User: The target is a lipoyl-binding domain-containing protein from Candidatus Thorarchaeota.

Target sequence: MEIEGFSFPTELYYHPDHTWAKLEGDRVRVGITPYAVQLAGEISVLTLRPIGKEVMIGGTIATLESNKWVGPLKCPVSGKIVESNLELEKNLGKLLEDSYGEGWISILEPIDLEEDLGQLIYGEVAVRDWMLLEMKGKGSA

Starting antibody Fv, numbered sequentially along its heavy (H:) and light (L:) chains: VH: EVQLVQSGAEVKKPGASVKVSCKASGYTFTDHQIHWVRQAPGQGLEWMGRIWPNNGNTNYAQKFQGRVTMTRDTSISTAYMELSRLRSDDTAVYYCARRRLDYWGQGTLVTVSS VL: QSVLTQPPSVSEAPRQRVTISCSGSSSNIKLGFVHWYQQLPGKAPKLLIYYNNKRPAGVSDRFSGSKSGTSASLAISGLQSEDEADYYCAAMDVRTLEYVFGGGTKLTVL

This is the structural model for those sequences.
Amino acid sequence: MEIEGFSFPTELYYHPDHTWAKLEGDRVRVGITPYAVQLAGEISVLTLRPIGKEVMIGGTIATLESNKWVGPLKCPVSGKIVESNLELEKNLGKLLEDSYGEGWISILEPIDLEEDLGQLIYGEVAVRDWMLLEMKGKGSA
Amino acid sequence: EVQLVQSGAEVKKPGASVKVSCKASGYTFTDHQIHWVRQAPGQGLEWMGRIWPNNGNTNYAQKFQGRVTMTRDTSISTAYMELSRLRSDDTAVYYCARRRLDYWGQGTLVTVSS
Amino acid sequence: QSVLTQPPSVSEAPRQRVTISCSGSSSNIKLGFVHWYQQLPGKAPKLLIYYNNKRPAGVSDRFSGSKSGTSASLAISGLQSEDEADYYCAAMDVRTLEYVFGGGTKLTVL
């Protein structure tokens, strides 16, 4: 679905701090929303975590630096990193150009998926309500 | 040594309600969901819903929406399931189970008969 | 009617290998995670396999799980009389977060 010109696929689970989780059957794929990428501005550094590290929900899955913001990207589910998108570090444009495809950040083996998914934002109504509030609060500031 | 100990068997008439308790021990009660699953005699397993004990949030199977209420009391590490407007086809063993259904209570037989 | 489809029964001789199938859909088996439960007569179910192929502590490596597409399988090797039980597959539907079960498979060791 689209909200104010940004795509939000309805099959994804969203963390309030703008990371997404895609369930792929035996793994969970993680990235950031194109809205958050746009808000961040000109991104200069993405620092990925190495394979084998465990990250808890709300912990740091990656660090993003831009001309407007520097900070952690919050992990949407607890898991062990089994892949990191090293090609993305070389082509940061994919974060906006293909946010839900080649713009993925990490792939996780989940630790406690059932507990974590209930803390995320999912479904057309919930995602629309969340994003309209986010855009009103942050876009008007 | 995770244990889930349920309240005893109940006999109810159609139209009544039943409230089954599930006392947890051997882990931090607020860390993990409690699920409720029932099994009619000679039948398979049927998921009813879950509760997150840390905040009381619930998620009910669509079939039971409007008839089931799941609650908890964190001071005594106990979850509850209440099923209202009972019918004869609600006769079943009712189980509580921890997240991922990894540990199960012993089951509570609820018989609904006139 | 169960959401996931299992054969009603399977049988095999002692010390042999048996598989129990479980068929579902994209939103449960393909995209979600499959769990398997053993239920001995008169007892509560016991977790055998979670997240498709992981064994909890205390579960024998004679039990293994696998998944391909919308189908999952439980394999039991070195069959023993103690393995006679009902076996259920389960998955969490990724769209509703509801757990769905198979109808159960009665295993007989002949």

Model: All structures and binding effects here are model predictions, so experiments might show something different.

User: The first candidate combines H:Q33→F in CDR-H1 with H:W52→I in CDR-H2. H:Q33 hydrogen-bonds to the backbone of target E114 and contacts E115. H:W52 hydrogen-bonds to the E115 backbone and rests against G118. How does it fare?

Model: It is superior by the score and becomes the baseline. H:F33 keeps a backbone hydrogen bond and packing with E115, while H:I52 makes no lasting contact. The lost hydrogen bonds seem dispensable, but neither mutation can be credited alone.

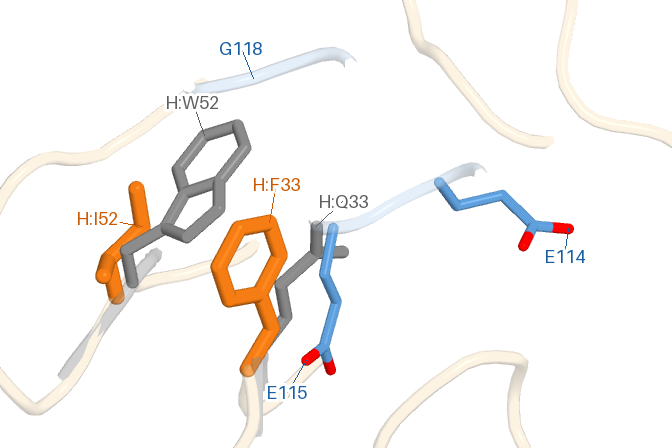
H:Q33→F and H:W52→I near target E114, E115 and G118, with old side chains gray, new ones orange and target residues blue. Each close-up shows one of several predicted models, with close polar atoms joined by dashes; some don't hold up in repeat predictions, and the text doesn't count them.

User: What about H:H32→R? This CDR-H1 histidine hydrogen-bonds to target E115 and lies against it.

Model: The score is about level, so the baseline stays. H:R32 forms salt bridges with D112 and E115. These may simply substitute for what histidine already supplies.

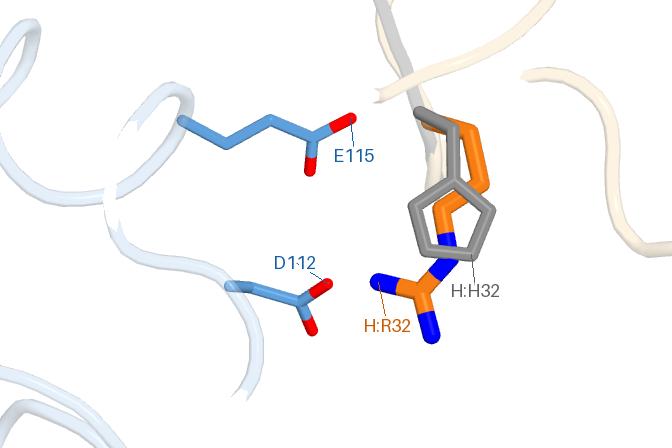
H:H32→R with target D112 and E115.

User: And L:G32→D in CDR-L1, where the glycine only grazes target G25?

Model: That is far inferior by the score, and no reliable binding pose emerges. The site may lack room for a side chain, and a negative charge probably suits this acidic surface poorly.

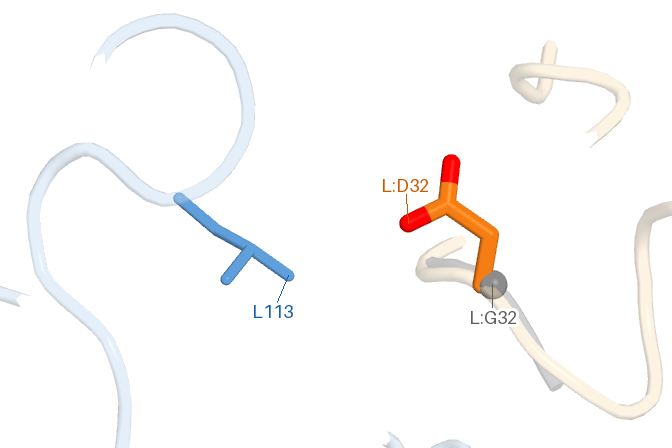
L:G32→D overlaid on the baseline pose, with target L113.

User: Suppose that glycine, with its faint contact to target G25, changes by L:G32→A.

Model: The candidate is inferior by the score. Alanine also just brushes G25, so contacts don't explain the drop. With both replacements failing, the loop may need glycine's small size or backbone freedom.

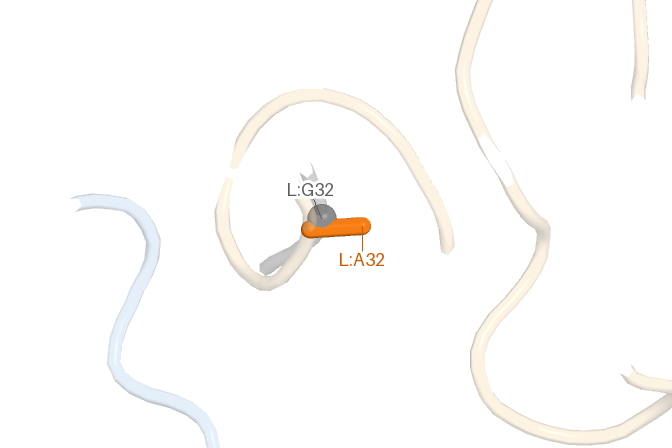
L:G32→A, with no target residue near enough to draw.

User: Next is H:R99→H with L:K30→S. The CDR-H3 arginine forms a salt bridge with target D112 and packs against D112 and E115. The CDR-L1 lysine hardly reaches G25.

Model: By the score this pair is far inferior, with no dependable pose. Losing the salt bridge is a plausible cause, but both mutations remove positive charge and their effects can't be separated.

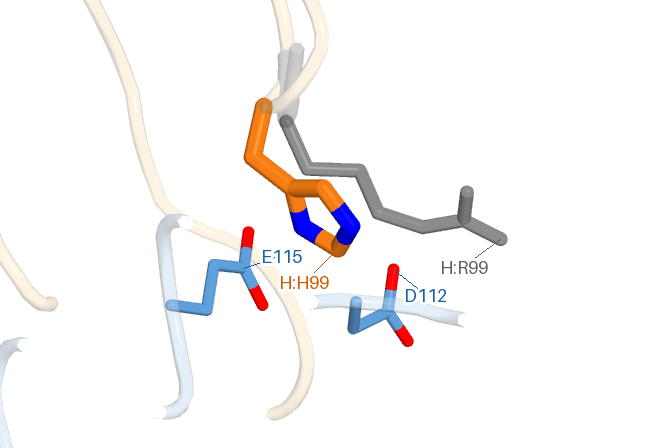
H:R99→H overlaid on the baseline pose, with target D112 and E115.

User: How about L:Y51→A plus L:Y99→E? L:Y51, in CDR-L2, lies against target P110, I111 and E114, and hydrogen-bonds to E114 and the backbones of I111 and L113. L:Y99, in CDR-L3, skims E114.

Model: This is far inferior by the score, and the complex cannot be placed with confidence. Alanine removes a well-connected side chain, while glutamate puts a like charge near E114. Either could be responsible.

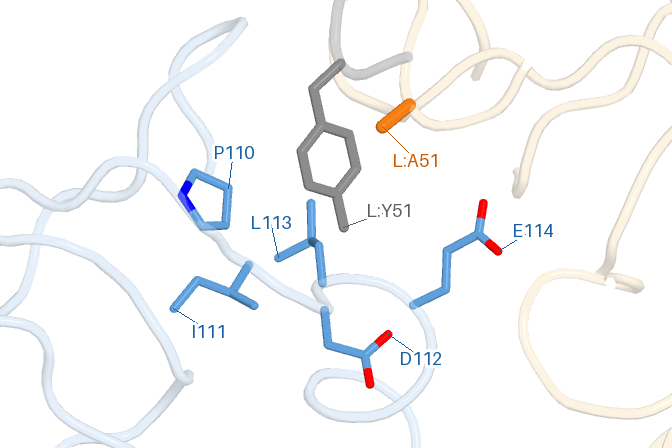
L:Y51→A with target P110, I111, D112, L113 and E114.

User: Take L:N53→K with L:R95→H. The CDR-L2 asparagine has no regular target contact, and the CDR-L3 arginine lightly touches target Y13 and Y122.

Model: The pair is superior by the score, and both carry into the baseline. L:H95 hydrogen-bonds to Y122 and packs against it, while H:R99 loses its packing on D112 and E115. L:K53 makes no stable contact, though its charge might complement the acidic target from a distance. Either mutation could supply the gain.

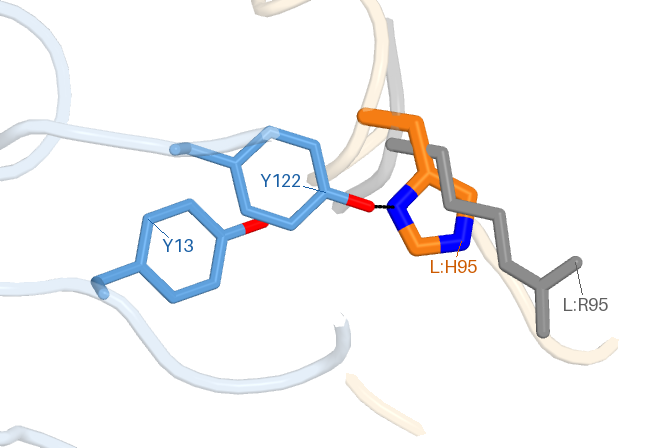
L:R95→H with target Y13 and Y122.

User: What do L:F33→N and L:M92→S do? The CDR-L1 phenylalanine covers target G25, D26, P110 and L113, and the CDR-L3 methionine leans on E114.

Model: They give a candidate that is far inferior by the score and has no trustworthy pose. Smaller polar side chains probably cannot replace this nonpolar packing, though each one's share is unknown.

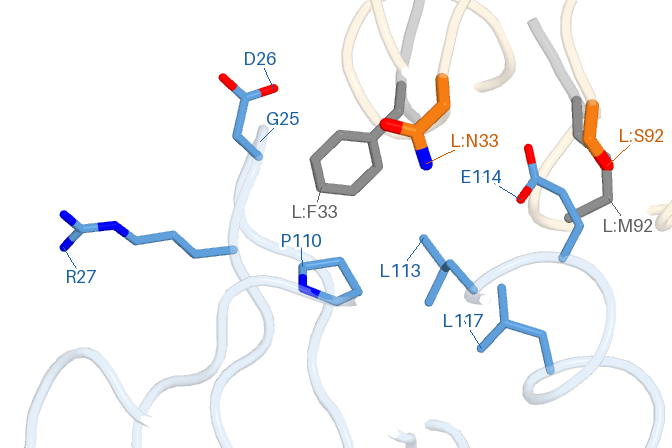
L:F33→N and L:M92→S with target G25, D26, R27, P110, L113, E114 and L117.

User: Consider L:K54→H with L:M92→L. The CDR-L2 lysine lies along target E109 in a salt bridge, and the methionine rests on E114.

Model: The result is inferior by the score. L:H54 scarcely meets E109, while L:L92 still packs on E114. New contacts to G25, R27 and E114 appear elsewhere, and L:H95 stops packing on Y122. The missing salt bridge may matter, but leucine could also contribute.

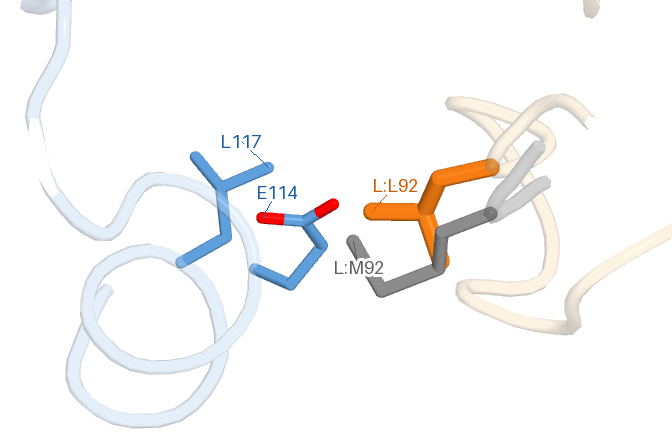
L:M92→L with target E114 and L117.

User: And L:M92→H alone, replacing the methionine against target E114?

Model: By the score, it is inferior. Histidine still packs on E114, and H:R99 regains packing on D112 and E115, so the contacts offer no clear explanation. Methionine's flexible, nonpolar chain may simply fit better.

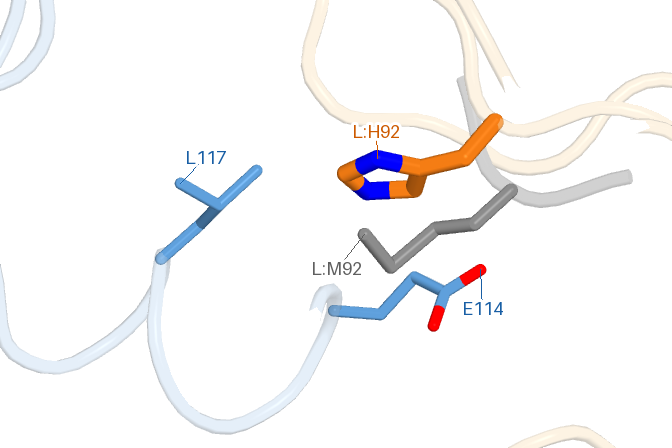
L:M92→H with target E114 and L117.

User: What happens with H:H32→Y, where the histidine hydrogen-bonds to target E115?

Model: It comes out inferior by the score. Tyrosine holds no steady contact, and the hydrogen bonds from H:F33 to E115 and L:Y51 to E114 disappear, although L:Y99 gains one to E114. Since arginine is tolerated, this position seems to need a polar partner for E115.

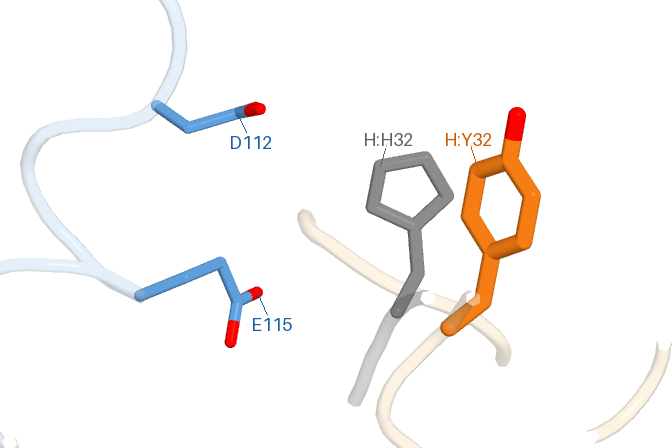
H:H32→Y with target D112 and E115.

User: Now H:F33→W. The phenylalanine packs against target E115 and hydrogen-bonds to it through its backbone.

Model: This candidate is superior by the score and takes over as the baseline. Tryptophan keeps those contacts and also reaches G118. Its larger ring probably covers more of the helix, where glycine leaves room for a close approach.

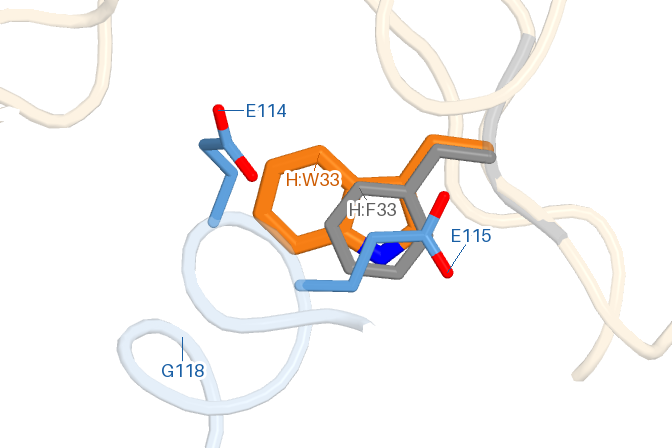
H:F33→W with target E114, E115 and G118.

User: What of the reversion L:H95→R? The histidine hydrogen-bonds to target Y122 and sits against it.

Model: The score is essentially unchanged, and histidine stays. Arginine packs on Y122 without the hydrogen bond, so that bond seems to add little. This hints that L:N53→K helped the earlier pair, though it is never tested alone.

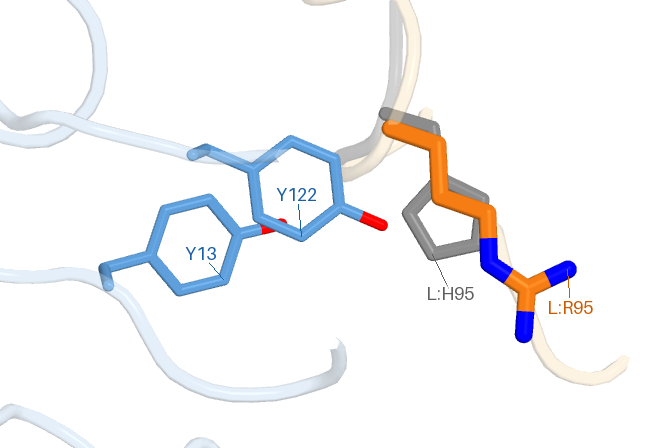
L:H95→R with target Y13 and Y122.

User: And L:Y51→R? The tyrosine packs against target P110, I111 and E114, with hydrogen bonds to E114 and the I111 and L113 backbones.

Model: It is comparable by the score, so the baseline holds. Arginine hydrogen-bonds to the backbones of P110 and I111. L:N52 and L:K67 lose their hydrogen bonds to G25 and L:K54 its packing on E109, while L:L31 gains contact with L23. Positive charge near acidic residues may offset the losses.

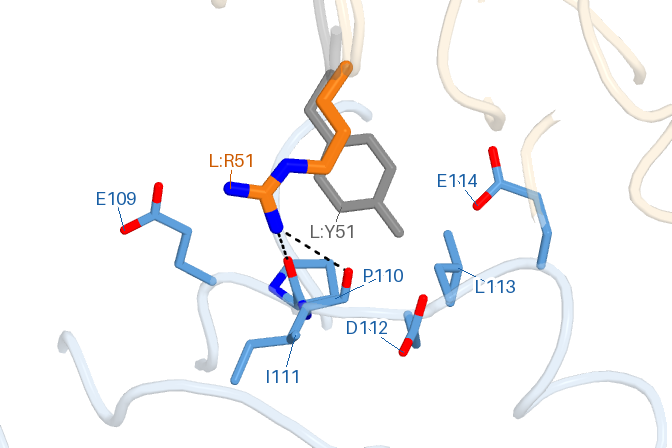
L:Y51→R with target E109, P110, I111, D112, L113 and E114.

User: Which design is best overall?

Model: The one carrying H:Q33→W, H:W52→I, L:N53→K and L:R95→H. It is far superior to the start by the score, with a confidently predicted interface.

Its sequence: VH: EVQLVQSGAEVKKPGASVKVSCKASGYTFTDHWIHWVRQAPGQGLEWMGRIIPNNGNTNYAQKFQGRVTMTRDTSISTAYMELSRLRSDDTAVYYCARRRLDYWGQGTLVTVSS VL: QSVLTQPPSVSEAPRQRVTISCSGSSSNIKLGFVHWYQQLPGKAPKLLIYYNKKRPAGVSDRFSGSKSGTSASLAISGLQSEDEADYYCAAMDVHTLEYVFGGGTKLTVL

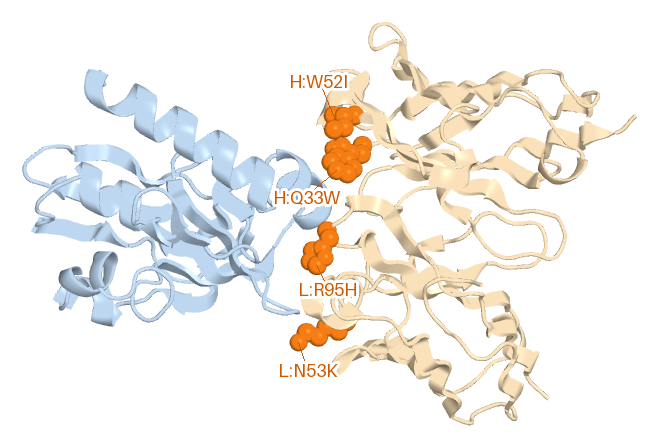
The whole final complex, with the target pale blue, the binder pale orange and side chains that differ from the start as orange spheres.

User: What does this target want from a binder?

Model: The predictions favor positive or hydrogen-bonding partners for its acidic residues: H:R99 and H:R100 at D112, L:K54 at E109, L:H35 at E114, and histidine or arginine at H:32 for E115. They also favor packing, with H:W33 over E115 and G118, L:F33 over P110 and L113, and L:M92 against E114. Tyrosine or arginine serves at L:51, and histidine or arginine at L:95 beside Y122.

They disfavor replacing L:G32 with alanine or aspartate, H:H32 with tyrosine, or L:M92 with histidine. On the weaker evidence of paired mutations, they also argue against shrinking the contacting aromatics, giving up salt bridges or adding negative charge near E114.